Engineer: A tryptophan, the only one in its chain, lies in the site this minibinder faces on a RelE family toxin, part of a toxin-antitoxin system from the Microgenomates group.

The target is: MKVIYHPEVDKTIRDLSNKENSRVVKVVDFFESSKFLLDQKYLKKIMKGLWELRAGRYRLLFGISGGNAIVTRLFLKKTQKTPDREIKLAIKRLNEYEQ

The starting binder, 78 residues long, is: SMSEEEVMFEFFQVLRKFLTQAQLIEIYREYERRYGRLGLSLEEKLRIIKEIAARYAPDAERLRRDADEFIEEVFGGQ

In silico complex, binder last:
């Protein structure tokens, strides 16, 4: 299983500061090595087919397509609950990868 | 219905009540090494992981009971 970034997410990651980028990359590396055994402090189920990785104050929303994790949103956490707008956009982008 | 990923995630939440993250990783590595190439069903995979996990748990009987409850909830009625 590999982690694939939606083009807009890839752009956002490249625009992060070095410190923020390193934090996100580290948590993605944790997910690549542990997958769904990853500790709940890093990985949350949002709904059927949608997951959240937690990298400090950053959140990555992803789903599984073709045996790969497709990261469709990266955003800064501002509230305890994941905003509906982020969920809706993540799902819309996942549809681009549905096979 | 639950995907395999969801089943695995929830099953390991049950086991995490008894075991550390490091132990869970080692248990899964043992499963993959010994049984990973056999093409076993998801239910068979969980039952084997349960028995491997029971060897590490201080309260193995409670672990087996909780794991069996989860497995029956997901696969029972078939």
């Amino acid at each position: 299983m590999k982690v694939i970034y939606h083009p807009e997410v890839d752009k956002t990651i490249r625009d992060l500061s070095n410190k923020e980028n390193s934090r996100v990359v580290k948590v993605v590396d944790f997910f690549e090595s542990s997958k769904f055994l990853l500790d709940q402090k890093y990985l949350k189920k949002i709904m059927k087919g949608l997951w959240e990785l937690r990298a400090g104050r950053y959140r990555l929303l992803f789903g599984i397509s073709g045996g790969n994790a497709i990261v469709t949103r990266l955003f800064l956490k501002k509230t305890q609950k994941t905003p509906d707008r982020e969920i809706k956009l993540a799902i819309k982008r996942l549809n681009e990868y549905e096979q | 219905s639950m995907s395999e990923e969801e089943v695995m995630f929830e099953f390991f939440q049950v086991l995490r009540k008894f075991l550390t993250q490091a132990q869970l990783i080692e248990i899964y590595r043992e499963y993959e090494r010994r049984y990973g190439r056999l093409g076993l069903s998801l239910e068979e995979k969980l039952r084997i992981i349960k028995e491997i996990a029971a060897r590490y748990a201080p309260d193995a009987e409670r672990l087996r009971r909780d794991a069996d409850e989860f497995i029956e909830e997901v696969f029972g009625g078939q």

What kind of evidence do we have about mutations in the binder?

Analyst: Every structure is a computer prediction, and every outcome is calculated from the modelled interface rather than measured. Each design is compared with the template, meaning the best design so far.

Engineer: What does Gln21→Asn do, in the binder's second helix?

Analyst: It gives a predicted loss. Gln21 hydrogen bonds to the backbone of target Leu37 and rests against Asp39. Asparagine keeps the amide but is a carbon shorter, and the binder can no longer be placed reliably. Reach may be the difficulty in this setting.

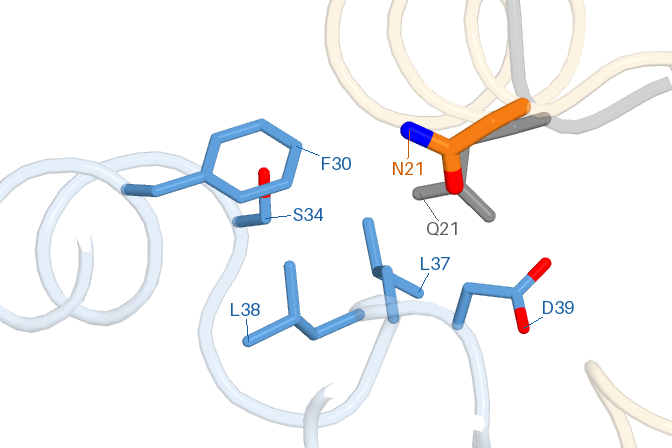
Gln21→Asn near target Leu37, Leu38 and Asp39, with the old side chain gray, the new one orange and target residues blue. Dashes in these pictures mark polar contacts in a single prediction; the text counts only contacts that most of the models share.

Engineer: And Phe9→Gln, in the first helix?

Analyst: That is a predicted loss too. The binder's ring lies against target Leu43 and Trp51, and with glutamine the docking becomes uncertain. A polar amide is probably a poor partner for those greasy side chains.

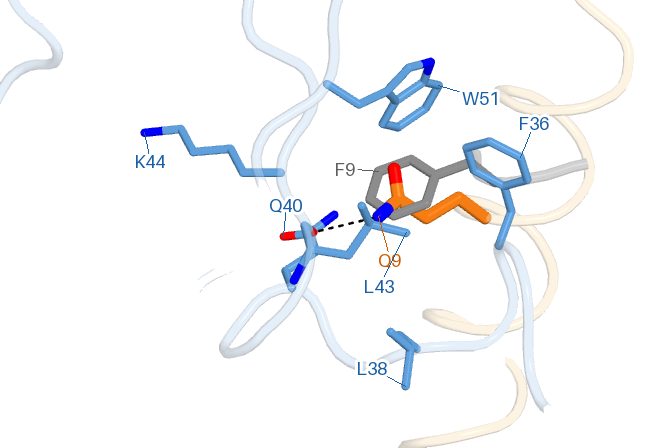
Phe9→Gln beside target Phe36, Leu43 and Trp51.

Engineer: What about Ser1→Gln together with Glu6→Val?

Analyst: The pair brings a predicted loss. Ser1, at the binder's tip, has a backbone hydrogen bond with target Lys48. Glu6, in the first helix, forms a salt bridge with target Lys45 and touches Lys48 and Trp51. No dependable complex emerges for the variant. Removing an acid beside lysines may hurt, but the two effects can't be separated.

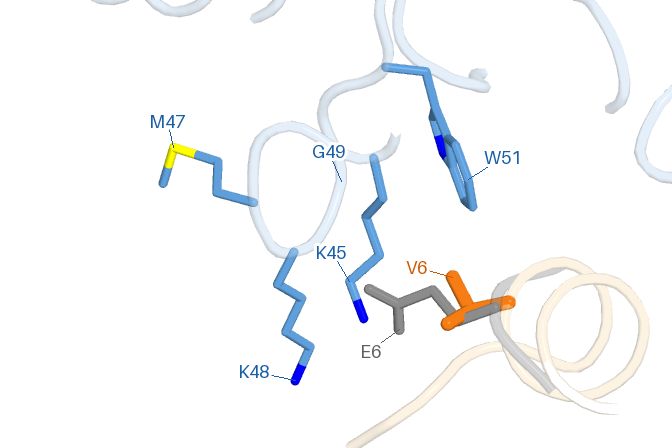
Glu6→Val laid onto the earlier design's pose, near target Lys45, Lys48 and Trp51.

Engineer: How does Gly76→Arg fare?

Analyst: The prediction is essentially unchanged, so the template stays. This position is in a loop near the binder's far end, where neither residue keeps in contact with the target.

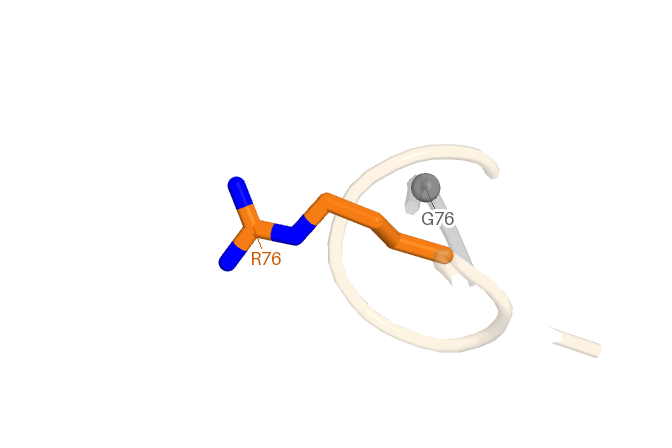
Gly76→Arg, with no target residue close enough to be drawn.

Engineer: What happens with Phe9→Lys?

Analyst: A loss is predicted. The ring's contacts with target Leu43 and Trp51 give way to an uncertain placement. Lysine has a long hydrocarbon stem, but its charged tip presumably suits this nonpolar surface badly.

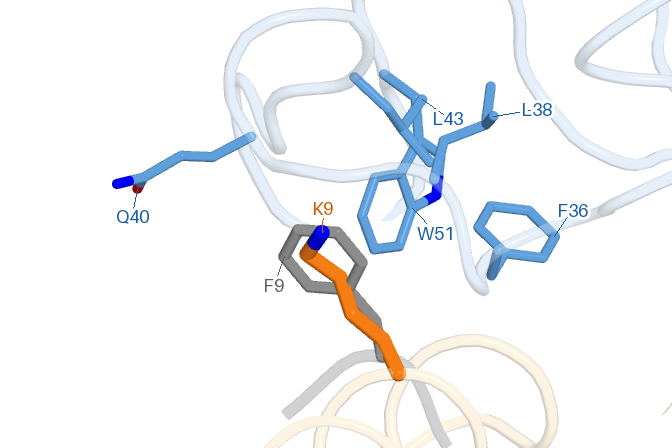
Phe9→Lys beside target Phe36, Leu43 and Trp51.

Engineer: And Glu6→Lys?

Analyst: It comes out as a predicted loss. The acid that pairs with target Lys45 becomes a positive charge, and the binder finds no convincing position. Repulsion from target Lys45 and Lys48 is a plausible cause.

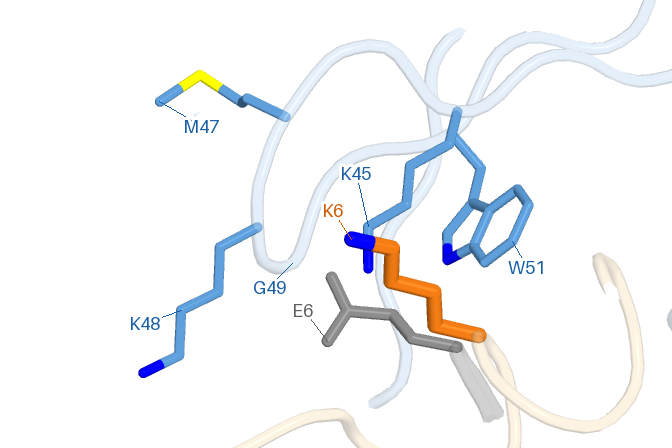
Glu6→Lys near target Lys45, Lys48 and Trp51.

Engineer: What comes of Glu5→Leu with Leu24→Gln?

Analyst: A large predicted gain, and both mutations enter the template. In the first helix, Glu5 touches target Phe36 and Ile64; leucine keeps those and adds Met1 and Gly67. In the second helix, Leu24 only grazes target Leu37, and glutamine grazes Leu37 and Gln40.

The binder also shifts. Its Met8 now meets target Phe36, and its Phe9 reaches target Met1. Its Glu6 trades packing against target Lys45 and Trp51 for Ile64, while its Ser1 loses the bond to target Lys48. Replacing a charge with leucine on a hydrophobic patch makes chemical sense, though neither mutation appears alone, so the credit belongs to the pair.

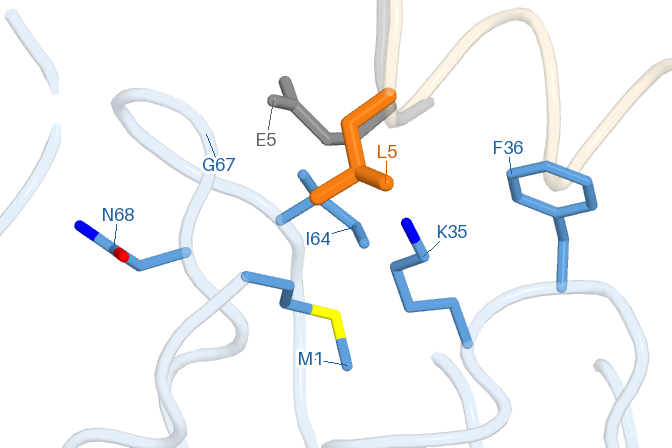
Glu5→Leu with the old binder laid onto the new pose, near target Met1, Phe36, Ile64 and Gly67.

Engineer: On that template, what does Phe9→Ile do?

Analyst: It causes a large predicted loss. Phe9 now sits in a pocket of target Met1, Phe31, Lys35, Phe36, Leu43, Trp51 and Ile64. Isoleucine retains only Phe36 and Trp51, and the binder's Leu5 comes away from target Phe36 and Gly67. Being hydrophobic seems insufficient here, since a short, branched side chain can't span what the ring does.

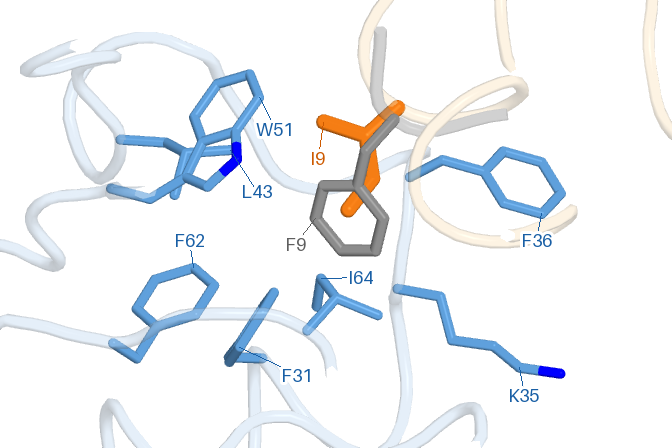
Phe9→Ile among target Phe31, Phe36, Leu43, Trp51 and Ile64.

Engineer: And next door, Glu10→Ile?

Analyst: The predicted loss is large. In the template, Glu10 makes a salt bridge with target Lys45 and leans on Trp51. With isoleucine, the model can't settle on a complex. Isoleucine could in principle touch a tryptophan, but it offers the lysine no charge, which probably matters.

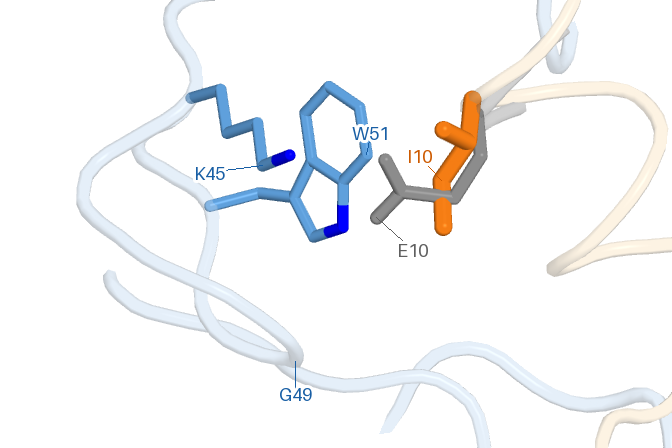
Glu10→Ile laid onto the earlier design's pose, near target Lys45, Gly49 and Trp51.

Engineer: How does Phe9→Gln fare on this template?

Analyst: Here it is a large predicted loss. The ring reaches from target Met1 across to Trp51, and without it the binder has no reliable placement. Burying an amide there likely costs its bonds to water for little return.

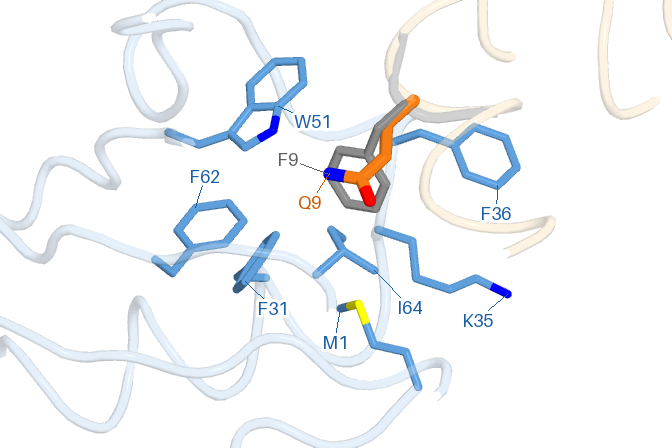
Phe9→Gln laid onto the earlier design's pose, among target Met1, Phe31, Phe36 and Trp51.

Engineer: What about Gln13→Trp, a helical turn further along?

Analyst: That yields a large predicted gain and becomes the template. Gln13 touches only target Trp51 at this stage, whereas tryptophan covers Leu43, Lys44, Lys45 and Trp51. The binder's Phe9 also picks up target Phe62 and lets go of Leu43. The broad indole probably helps by burying more surface, which can include the hydrocarbon stems of lysines.

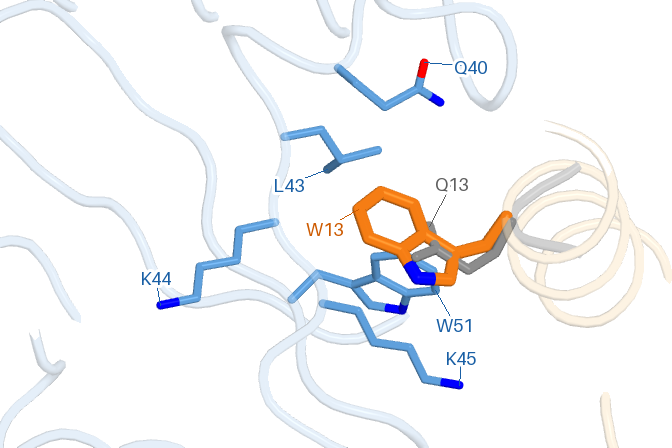
Gln13→Trp beside target Leu43, Lys44, Lys45 and Trp51.

Engineer: What does Phe9→Tyr do?

Analyst: It produces a large predicted loss. Tyrosine keeps all the ring's contacts and adds a hydrogen bond to the backbone of target Lys35, so the contacts alone don't explain it. Perhaps burying the hydroxyl costs more than that bond repays.

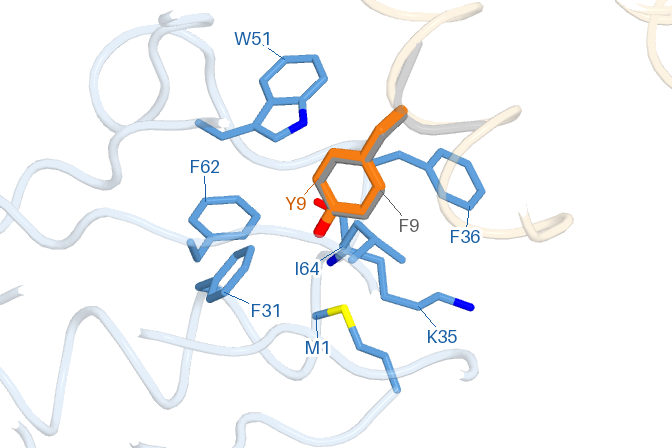
Phe9→Tyr among target Phe31, Lys35, Phe36, Trp51 and Phe62.

Engineer: And Gln21→Asn on the current template?

Analyst: This time it is a predicted gain, and Asn21 is carried forward. Both amides bond to the backbone of target Leu37 and touch Asp39, so no new contact accounts for it. The shorter one may suit the shifted binder better. The same mutation is a loss in the starting design, which shows how much its surroundings can matter.

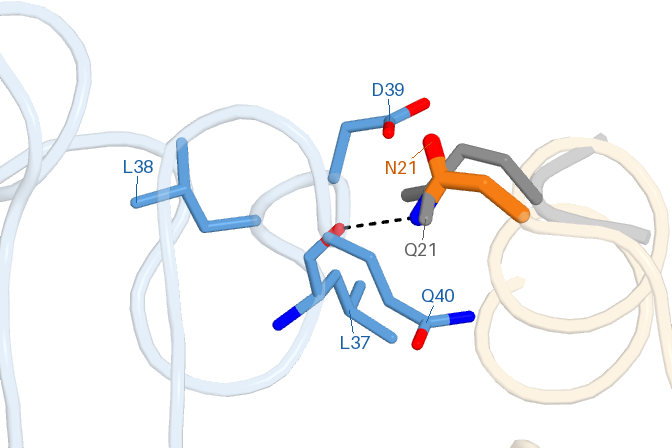
Gln21→Asn near target Leu37, Leu38, Asp39 and Gln40.

Engineer: What happens when Phe9→Gln comes with Glu10→Gln?

Analyst: A large loss is predicted, and the docking is uncertain. The binder gives up both the ring in the pocket and the charge facing target Lys45. Phe9→Gln is harmful alone on earlier templates, so this says little about Glu10→Gln.

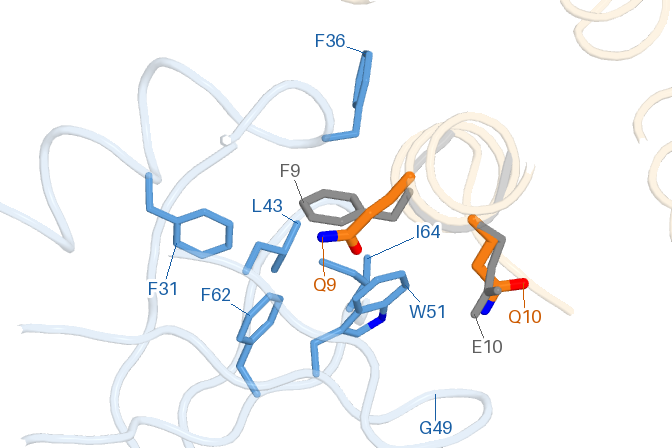
Phe9→Gln and Glu10→Gln laid onto the earlier design's pose, near target Phe31, Phe36, Leu43 and Trp51.

Engineer: And Glu10→His?

Analyst: It leads to a large predicted loss. Histidine still touches target Trp51 and adds Lys48, but the salt bridge to Lys45 becomes a hydrogen bond. Histidine is mostly neutral, so together with the isoleucine result this suggests that the negative charge is what counts.

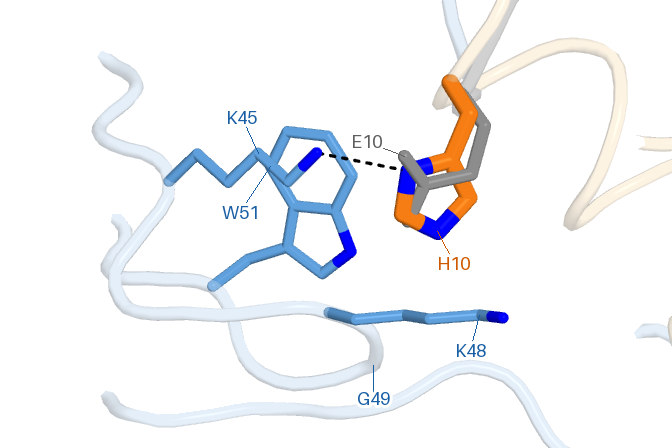
Glu10→His beside target Lys45, Lys48 and Trp51.

Engineer: How about Leu42→Ile, in the binder's third helix?

Analyst: It makes no appreciable predicted difference and isn't kept. Neither side chain has a lasting contact with the target.

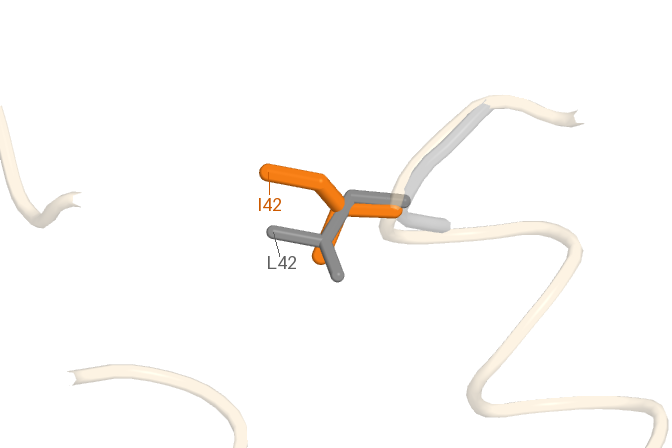
Leu42→Ile, with no target residue near enough to show.

Engineer: What comes of Asn21→Ala?

Analyst: A predicted loss. Alanine still touches target Asp39, but the hydrogen bond to the Leu37 backbone disappears. That bond appears to help secure the binder's second helix.

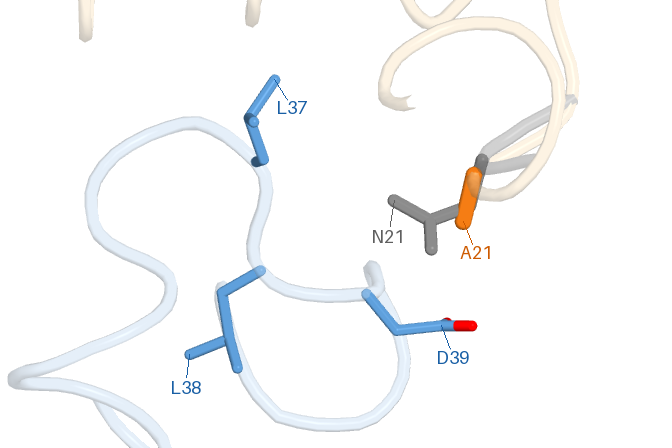
Asn21→Ala near target Leu37, Leu38 and Asp39.

Engineer: And Phe9→Met with Tyr28→Trp?

Analyst: Together they give a predicted loss. Methionine holds on to target Phe31, Phe36, Leu43, Trp51 and Phe62 but misses Met1, Lys35 and Ile64. In the second helix, Trp28 meets target Phe36 and Leu37 just as tyrosine does. The binder's Leu5 also exchanges target Phe36 and Gly67 for Lys35. A less completely filled pocket could be responsible, although a cost from Trp28 can't be excluded.

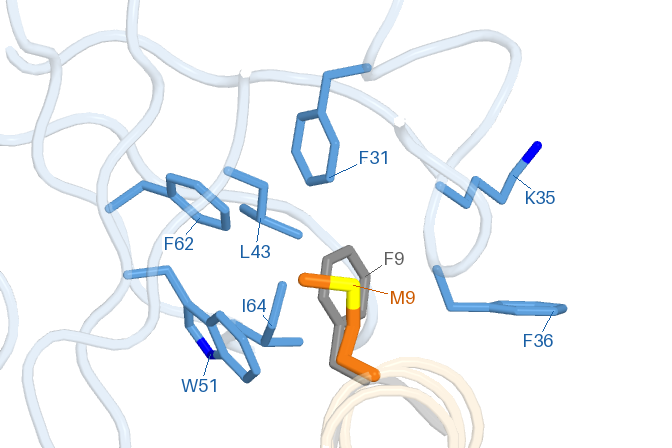
Phe9→Met among target Phe31, Phe36, Leu43, Trp51 and Phe62.

Engineer: Which design is best overall?

Analyst: The one carrying Glu5→Leu, Gln13→Trp, Gln21→Asn and Leu24→Gln. It is a large predicted gain over the start, and its interface is modelled with confidence.

Its sequence is: SMSELEVMFEFFWVLRKFLTNAQQIEIYREYERRYGRLGLSLEEKLRIIKEIAARYAPDAERLRRDADEFIEEVFGGQ

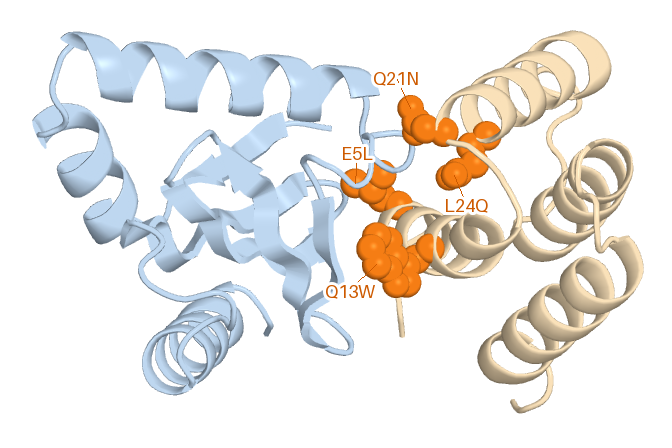
The whole final complex, with the target pale blue, the binder pale orange and the side chains that differ from the start as orange spheres.

Engineer: So what does this target want from a binder?

Analyst: The predictions favor a hydrophobic face on the binder's first helix, centred on Phe9 in the pocket lined by target Phe31, Phe36, Trp51 and Phe62. On one side, Trp13 spreads over target Leu43 to Lys45 and Trp51. On the other, Leu5 covers target Met1, Phe36 and Ile64, though its gain is seen only together with Gln24. Binder Met8, Phe12 and Tyr28 complete the packing around target Phe36 and Leu37.

Around that core, they favor an acid at binder position 10 for target Lys45, and a short amide at 21 for the target's Leu37 backbone, once the other mutations are present. Binder Arg16 also bonds to the backbone of target Leu38, but it is never varied.

They argue against polar, charged or smaller side chains at position 9, and even against tyrosine there. They also disfavor removing the charge at 10, putting lysine at 6 in the starting pose, and dropping the hydrogen bond at 21. The mutations away from the interface, at 42 and 76, offer no predicted benefit.